Scientist: The target is the putative arsenical resistance operon repressor ArsR2 from Halobacterium salinarum.

Target sequence: MVQDATADGVMDASDACCAPPGNVDSDAMATDLQVLSAMGNDTRYELLRRIANADDGVCVCDLEATVGVSQSAVSQALSRLYTAGLVTRRKEGSWRYYEPTETTEVLLETLDDLRGNHE

Starting antibody Fv: VH: QVQLVQSGAEVKKPGASVKVSCKASGYTFTSYAINWVRQAPRQGLEWMGMILPLFGITRYAQKFKDRVTMTRDTSTSTVYMELSSLRSEDTAVYYCARRSGDSSDTPFEYWGQGTLVTVSS VL: DIVMTQTPLSLSVTPGQPASISCRSSESLQGRGRRRRRYWYLHKPGQPPQLLIYLVSNRASGVPDRFSGSGSGTDFTLKISRVEAEDVGVYYCMQIRLLPATFGGGTKVEIK

Predicted structure:
Amino acid sequence: MVQDATADGVMDASDACCAPPGNVDSDAMATDLQVLSAMGNDTRYELLRRIANADDGVCVCDLEATVGVSQSAVSQALSRLYTAGLVTRRKEGSWRYYEPTETTEVLLETLDDLRGNHE
Amino acid sequence: QVQLVQSGAEVKKPGASVKVSCKASGYTFTSYAINWVRQAPRQGLEWMGMILPLFGITRYAQKFKDRVTMTRDTSTSTVYMELSSLRSEDTAVYYCARRSGDSSDTPFEYWGQGTLVTVSS
Amino acid sequence: DIVMTQTPLSLSVTPGQPASISCRSSESLQGRGRRRRRYWYLHKPGQPPQLLIYLVSNRASGVPDRFSGSGSGTDFTLKISRVEAEDVGVYYCMQIRLLPATFGGGTKVEIK
């Protein structure tokens, strides 16, 4: 708040007190939020970590056996992760398998680096 | 169709910097890392680093980490590799490359045409 | 960093004869299987590197069936059953298990 008396003693209230906020790239923000919101859920995040940590692709049945939610909840969570570009899926025989994307590998490694447990 | 188109050849003096661009098209730009690989004359291929346009996350080879900076512009689907403090041994063809699929185990399949950078006094 | 060692450094081959290139990684394949992939590239002068073999033994699209890959553990091989004039160039093995990605030193293939 800056005072600069005019001839009539009235302070000009148009003075800025700080720098304007930085710009936001709205297309980048939308893409970021799609990924972050897909990860920001207990079931989806657990599934993502289990898929990323597996030696090979993980079949839906194995994932269902390890989490404490319904089959439809697992299917919905995997679909949400797939749509966000965090997992891919392939069919091998009669079974569907999920694998991490490069995006997931990079993001999870970054989180591990921030916690200092990437060894 | 996936395309990576790089900026043109450059001639630089030792100690200068160079910034090479790689414009991507034909796919979702933020979904794939862009990797930078170079080849000096009579040398093999050498990975320099990568940038994932999502969040702008970078990983650099240890050899280059003090001299290389990779950035991206999501509005133009373009990545940039800047190499500073150039030496004559930095004379090379620089390639940008992308994996063949979004699975983390796919190889580099899509390559830019290469950018010759010549460092000479 | 995983070091990839190629042998031989160069080959001079009579047209129609076979060629074999070996690649050895400094670390054995352990843990995450999907992260232990080996790839072969051909680099011809004036062109970007061309993917030949992915996942040890699968030919990339458009690669002739005279090219084959095999291997296990730390040892991987690229074979060309009958070398043709168009096969001249420098061949590289590569790994991309974890960053940094690393290439072999290259094998120059020439026609006698």

Colleague: All structures here are computed, so every effect on binding is a prediction, not a measurement.

Scientist: I number each chain sequentially, with H: for heavy, L: for light and no prefix for the target. With the starting design as the reference, what do H:Thr30Tyr, H:Leu52Ile and H:Arg59Thr do?

Colleague: They are predicted to destabilize the complex greatly. In the reference, H:Leu52 in CDR-H2 rests against Thr103 and Val106, while H:Arg59 hydrogen-bonds to Thr110 and forms a salt bridge with Asp113. Threonine cannot supply that charge, but the new design has no reliable pose, so the cause is uncertain.

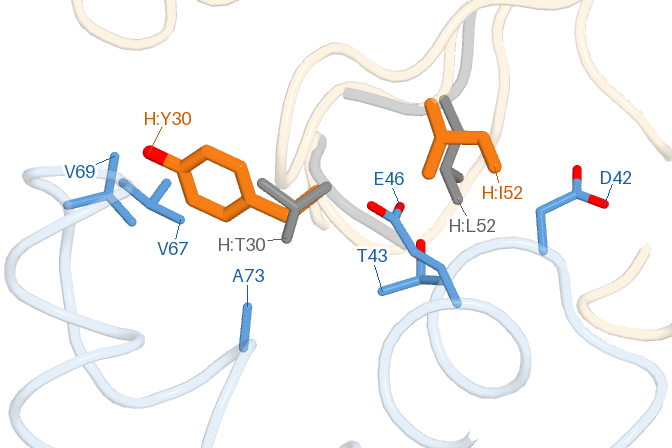
H:Leu52Ile and H:Thr30Tyr with Asp42, Glu46 and Val67, the old binder overlaid on the new pose, with old side chains gray, new ones orange and target residues blue. Each close-up shows one of several predicted models, with close polar atoms joined by dashes; the discussion ignores those that don't recur across predictions.

Scientist: What about H:Leu52Tyr, H:Leu54Asp and H:Phe55Tyr, all in CDR-H2?

Colleague: These too are predicted to destabilize the complex greatly, again without a trustworthy pose. H:Leu54 originally contacts Thr31, Asp32 and Val35, and H:Phe55 contacts Asp32, Leu36 and Leu107. Added polarity may suit this partly nonpolar patch poorly, especially an acid near Asp32.

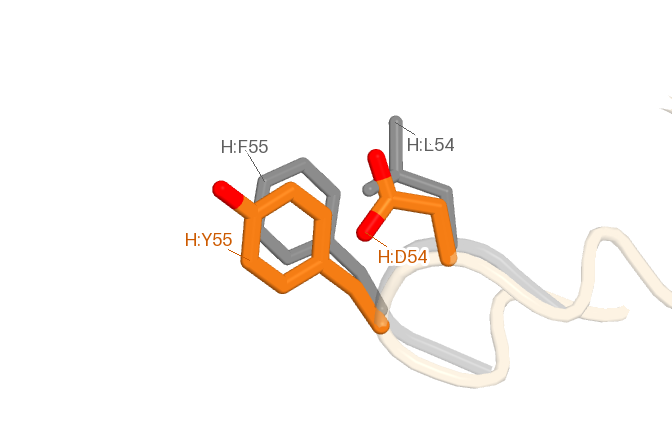
H:Leu54Asp and H:Phe55Tyr, the old binder overlaid on the new pose, with no target residue near enough to draw.

Scientist: And H:Leu54Ser, H:Phe55Asp, H:Asp102Lys and L:Gly33Phe?

Colleague: That design is predicted to destabilize the complex. H:Asp55 puts a negative charge beside Asp32, and H:Ser54 only grazes the target. The pose shifts, and although L:Phe33 finds contacts around Leu108, H:Leu52 and H:Ile57 leave Val106. Repulsion and lost nonpolar contact plausibly both contribute.

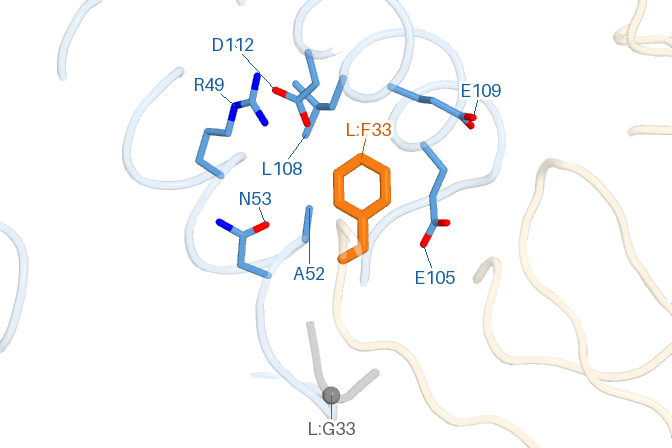
L:Gly33Phe with Ala52, Glu105, Leu108 and Glu109, the old binder overlaid on the new pose.

Scientist: What happens with H:Ser104Ala, H:Asp105Tyr and L:Leu99Thr?

Colleague: They are predicted to stabilize the complex, and this design becomes the reference. In CDR-H3, H:Asp105 sits near the like-charged Glu99, whereas tyrosine lies against both Glu99 and Asp56, probably relieving repulsion. H:Ala104 gives up serine's hydrogen bond to Glu105 but gains a backbone bond to Pro100. Elsewhere, L:Arg35 pairs with Asp55 and L:Arg37 with Glu105. L:Thr99 has no steady contact, and no single substitution can take the credit.

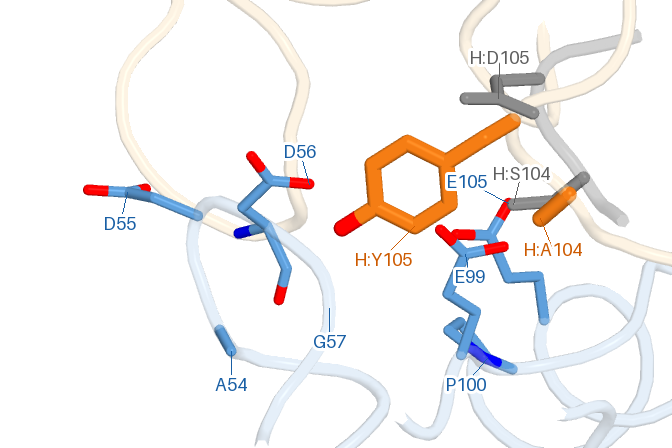
H:Ser104Ala and H:Asp105Tyr with Asp56, Glu99, Pro100 and Glu105.

Scientist: From there, how do H:Phe55Tyr, H:Arg99His, H:Ala104Ser and H:Tyr105Leu fare?

Colleague: They are predicted to destabilize the complex severely. H:Tyr55 loses phenylalanine's close fit against Val35, Leu36 and Leu107, perhaps because its hydroxyl is costly to bury. In CDR-H3, H:His99 hydrogen-bonds to Glu102 where arginine forms a salt bridge. The bridge from H:Arg59 to Asp113 also disappears.

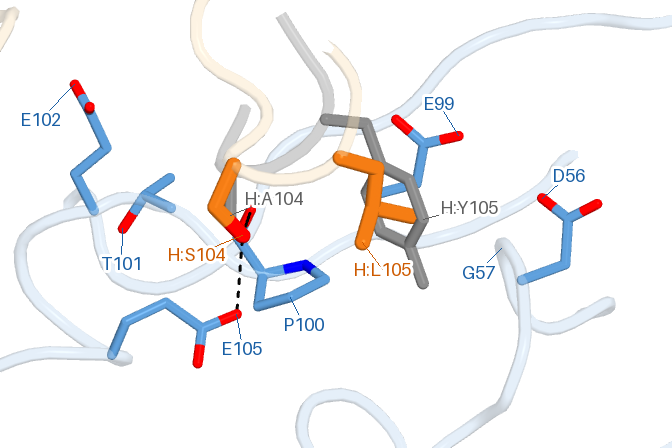
H:Ala104Ser and H:Tyr105Leu with Asp56, Glu99, Pro100 and Glu105.

Scientist: What of H:Ala33Arg, H:Ser103Asn and L:Leu98Ser?

Colleague: This combination is predicted to destabilize the complex strongly. H:Arg33 in CDR-H1 forms salt bridges with Glu102 and Glu105, but H:Arg99 abandons Glu102 for Glu105, suggesting that the arginines compete. H:Asn103 keeps the hydrogen bond to Glu99, while L:Ser98 loses leucine's contact with Glu105. Extra positive charge need not help, even on an acidic surface.

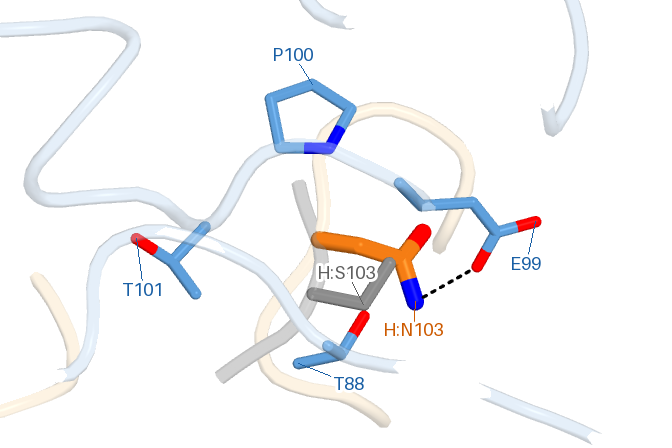
H:Ser103Asn with Thr88, Glu99, Pro100 and Thr101.

Scientist: Suppose the substitutions are H:Ser103Val, L:Arg37Ala and L:Leu98Tyr.

Colleague: Predicted stability is about unchanged, so the reference stays. H:Val103 touches Glu99 without serine's hydrogen bond, and both light-chain positions let go of Glu105. H:Arg99 gains a salt bridge to that glutamate, which may compensate.

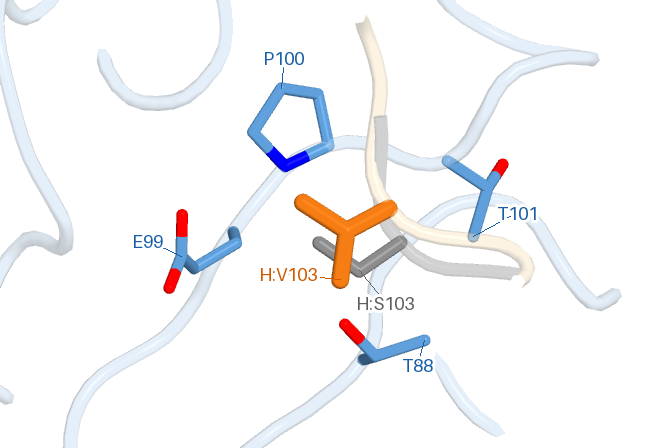
H:Ser103Val with Thr88, Glu99, Pro100 and Thr101.

Scientist: How about H:Asp102Ser, H:Ala104His and L:Arg32Asn?

Colleague: Together they are predicted to destabilize the complex. The backbone bonds to Pro100 and Glu102 survive, but H:Ser102 loses contact with Thr88, and L:Asn32 only brushes Asn53. H:Ala33 and H:Arg99 also fit less closely against Glu102, possibly because the loop must accommodate a bulky histidine.

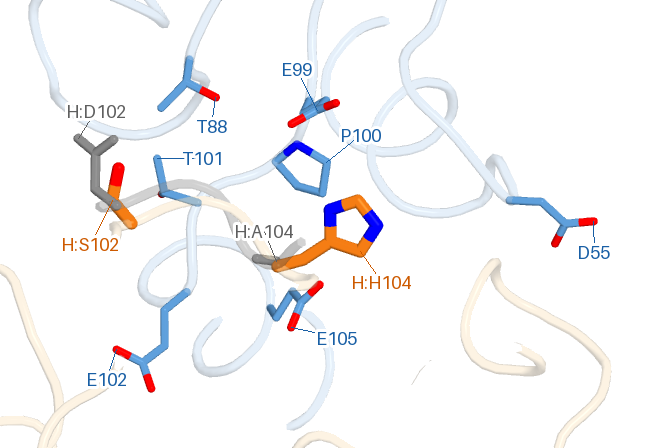
H:Ala104His and H:Asp102Ser with Thr88, Pro100, Glu102 and Glu105.

Scientist: And H:Asp102His, H:Ala104Asn and L:Arg32Tyr at the same positions?

Colleague: These are likewise predicted to destabilize the complex. H:Asn104 hydrogen-bonds to Glu105 but lacks the backbone bond to Pro100, and L:Tyr32 hardly reaches the target. Both designs suggest that the small H:Ala104 fits better, though neither isolates it.

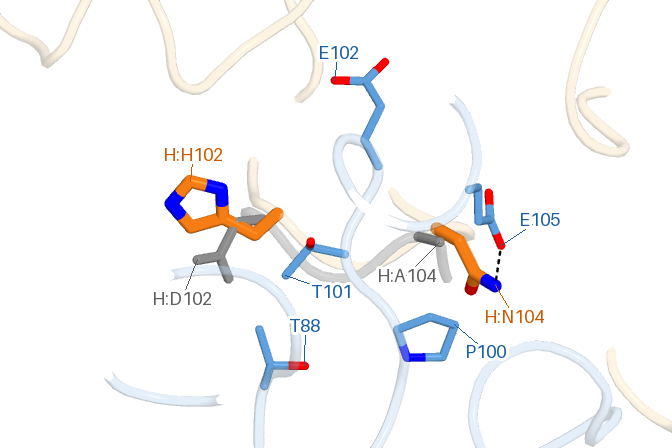
H:Asp102His and H:Ala104Asn with Pro100, Thr101, Glu102 and Glu105.

Scientist: What if H:Phe55Tyr, H:Ala104Ser and H:Tyr105Leu come with H:Arg99 left intact?

Colleague: They are still predicted to destabilize the complex, but less than with H:Arg99His, which supports a role for arginine's salt bridge to Glu102. H:Ser104 keeps the bond to Pro100, and H:Leu105 still meets Asp56 and Glu99. However, H:Tyr55 again sits loosely, H:Leu52 loses Val106, and H:Arg59 loses Asp113.

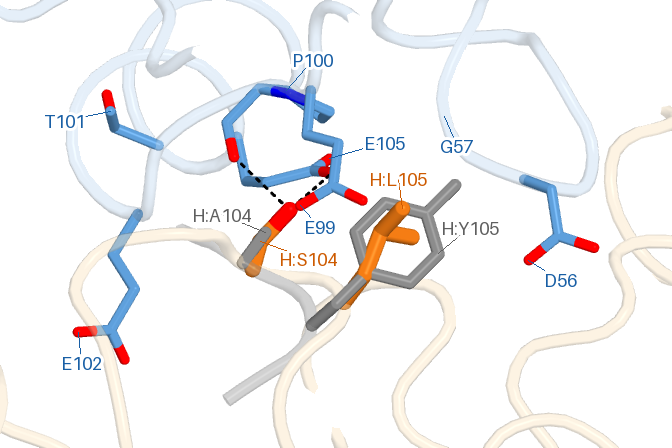
H:Ala104Ser and H:Tyr105Leu with Asp56, Glu99, Pro100 and Glu102.

Scientist: What comes of H:Phe55Leu, H:Asp102Pro and L:Pro100Lys?

Colleague: This design is predicted to stabilize the complex slightly and becomes the reference. H:Pro102 retains the Thr88 contact and the backbone bond to Glu102 while removing a negative charge near an acidic surface. H:Leu55 keeps only Asp32 of phenylalanine's partners. L:Lys100 makes no lasting contact, but its neighbor L:Thr99 now reaches Glu105 and Val106, so CDR-L3 may be settling differently.

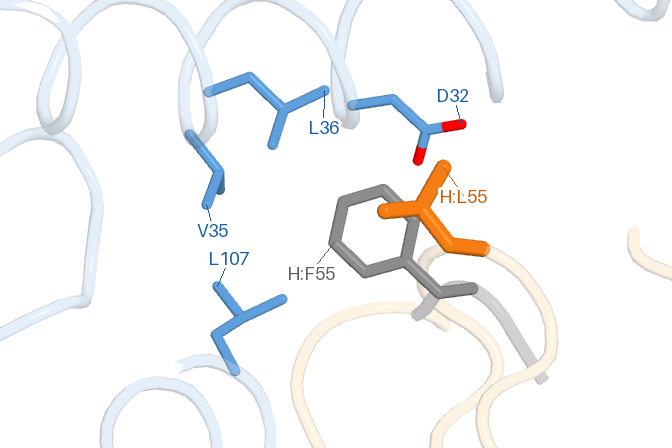
H:Phe55Leu with Asp32, Val35, Leu36 and Leu107.

Scientist: And H:Thr58Ala, H:Thr106Ser, L:Ile96Ser and L:Leu98Gly?

Colleague: They are predicted to stabilize the complex, and all four carry forward into the reference. The first three positions have no steady target contact before or after, and L:Gly98 largely gives up leucine's contact with Glu109, so direct contacts do not explain the gain. Smaller side chains may let neighbors fit better: H:Leu52 now lies against Glu102, H:Arg59 against Val106 and H:Ser103 against Glu99, although H:Pro102 loses its backbone bond.

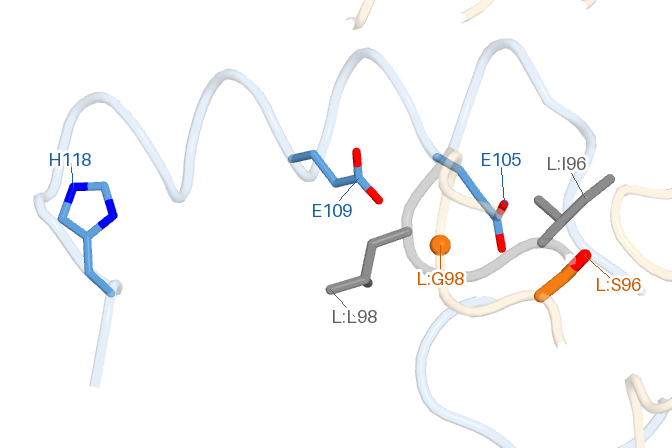
L:Leu98Gly and L:Ile96Ser with Glu105, Glu109 and His118.

Scientist: What do H:Pro102Arg, L:Gly98His and L:Thr99Gly do?

Colleague: They are predicted to leave stability much the same, and are not kept. L:Thr99 touches Glu105 and Val106 and hydrogen-bonds to Glu109 through both backbone and side chain. Glycine offers only a backbone bond to Glu105, but L:His98 takes up bonding to Glu109, perhaps offsetting the loss. H:Arg102, like the proline, just skims the target.

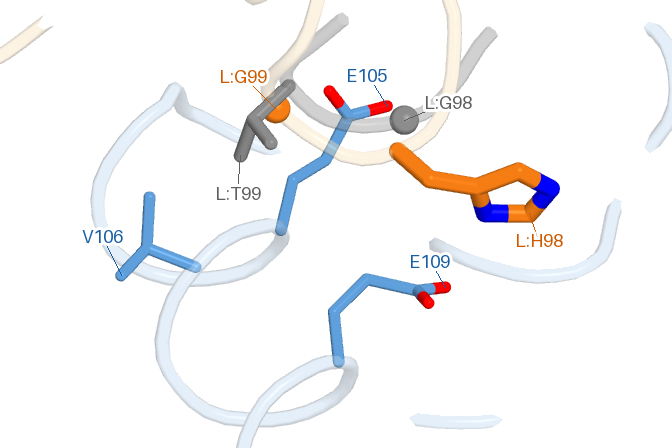
L:Thr99Gly and L:Gly98His with Glu105, Val106 and Glu109.

Scientist: Consider H:Leu52Tyr, H:Ala104Ser, H:Tyr105Leu and L:Thr99Gly.

Colleague: That set is predicted to destabilize the complex greatly. H:Tyr52 hydrogen-bonds to Thr103 but loses leucine's contacts with Glu102 and Val106. H:Met50 and H:Arg59 also leave Val106, and L:Gly99 scarcely meets it, while H:Leu105 holds only Glu99. Uncovering the nonpolar Val106 is a plausible cost.

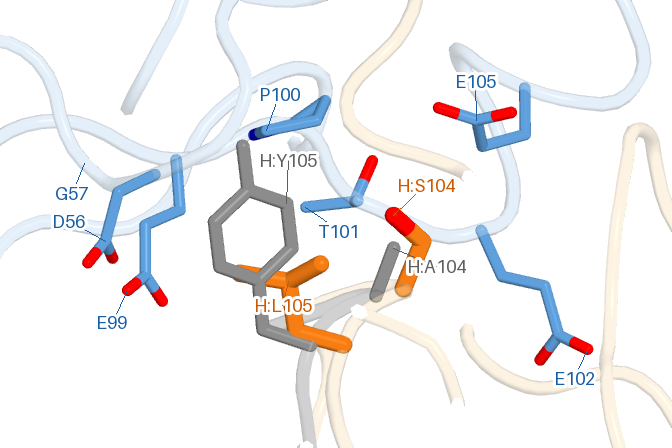
H:Ala104Ser and H:Tyr105Leu with Asp56, Glu99, Pro100 and Glu105.

Scientist: What if H:Leu54Phe instead accompanies H:Ala104Ser, H:Tyr105Leu and L:Thr99Gly?

Colleague: Then predicted stability roughly matches the reference, which stays. H:Phe54 extends leucine's contact with Thr31 to Gln34 and Val35, and H:Ser104 hydrogen-bonds to Pro100 and Glu105. The contrast with the previous design suggests that H:Leu52Tyr is costly, that H:Leu54Phe compensates for the shared substitutions, or both.

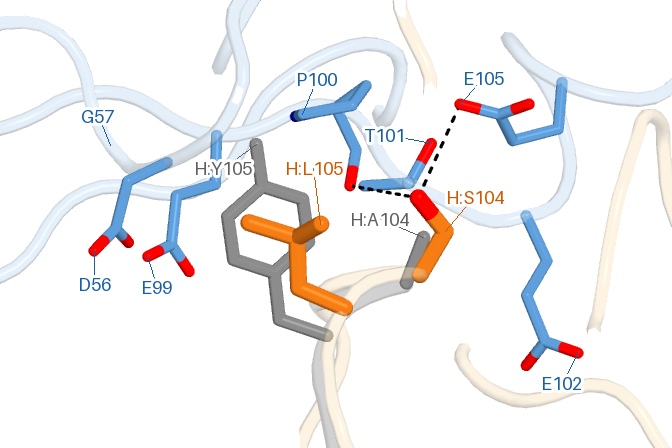
H:Ala104Ser and H:Tyr105Leu with Glu99, Pro100, Glu102 and Glu105.

Scientist: How do H:Arg99Asn, L:Gly33Phe and L:Thr99Gly compare?

Colleague: They are predicted to destabilize the complex. H:Asn99 reduces the salt bridge with Glu102 to a hydrogen bond. Glu109 loses its bonds to both L:Thr99 and H:Arg59, and the L:Phe33 ring that now touches it is probably a poor replacement for polar partners.

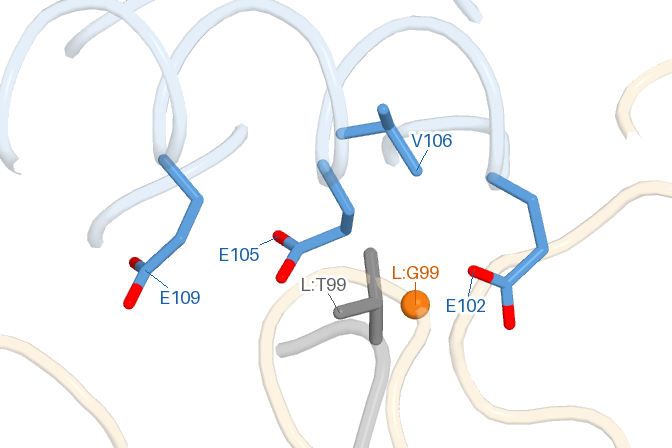
L:Thr99Gly with Glu102, Glu105, Val106 and Glu109.

Scientist: And H:Leu54Tyr, L:Arg35His and L:Thr99Ile?

Colleague: The predicted effect is about neutral, so the reference stands. H:Tyr54 adds contact with Val35 and a hydrogen bond to Gln34, while L:His35 gives up only a glancing contact with Asp55. L:Ile99 keeps the backbone bond to Glu109 but lacks threonine's hydroxyl for the other bond. Gains and losses seem to balance.

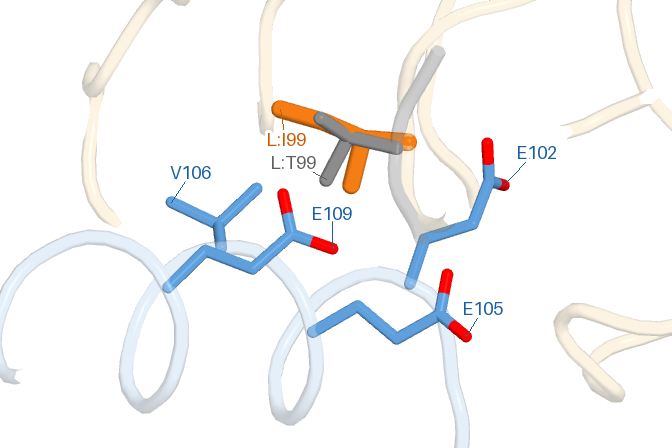
L:Thr99Ile with Glu102, Glu105, Val106 and Glu109.

Scientist: Which design is best overall?

Colleague: The current reference, whose substitutions are together predicted to stabilize the complex greatly relative to the start, with a confidently modeled interface. It carries H:Phe55Leu, H:Thr58Ala, H:Asp102Pro, H:Ser104Ala, H:Asp105Tyr, H:Thr106Ser, L:Ile96Ser, L:Leu98Gly, L:Leu99Thr and L:Pro100Lys.

Its sequence: VH: QVQLVQSGAEVKKPGASVKVSCKASGYTFTSYAINWVRQAPRQGLEWMGMILPLLGIARYAQKFKDRVTMTRDTSTSTVYMELSSLRSEDTAVYYCARRSGPSAYSPFEYWGQGTLVTVSS VL: DIVMTQTPLSLSVTPGQPASISCRSSESLQGRGRRRRRYWYLHKPGQPPQLLIYLVSNRASGVPDRFSGSGSGTDFTLKISRVEAEDVGVYYCMQSRGTKATFGGGTKVEIK

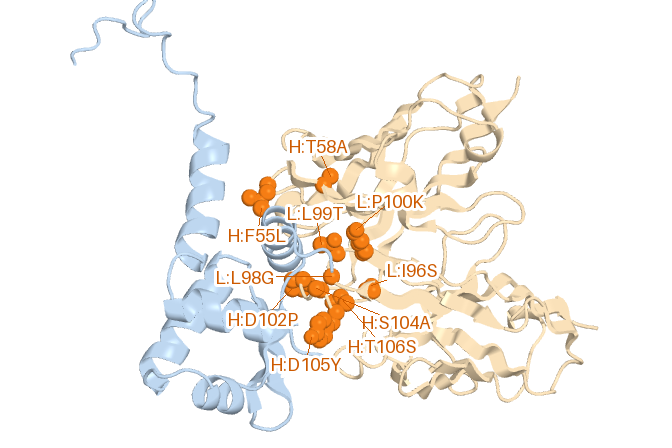
The whole final complex, target pale blue and binder pale orange, with side chains that differ from the start as orange spheres.

Scientist: So what does this target want from a binder?

Colleague: The predictions favor nonpolar cover for Val106 and Leu107, supplied by H:Met50, H:Leu52, H:Leu55 and H:Ile57. Around that patch they favor well-placed partners for the acids: H:Arg99 for Glu102, H:Arg59 for Glu109 and Asp113, and a CDR-L3 hydrogen-bond donor such as L:Thr99 for Glu109. In CDR-H3 they favor a small H:Ala104, whose backbone bonds to Pro100, beside a large, uncharged H:Tyr105 against Asp56 and Glu99. Aromatic replacements for H:Leu54 appear tolerated.

They disfavor acids facing Asp32 or Glu99, tyrosine in place of H:Leu52 or H:Leu55, bulky replacements for H:Ala104, and removing or crowding H:Arg99. Because the substitutions come in groups, most of these preferences remain inferences.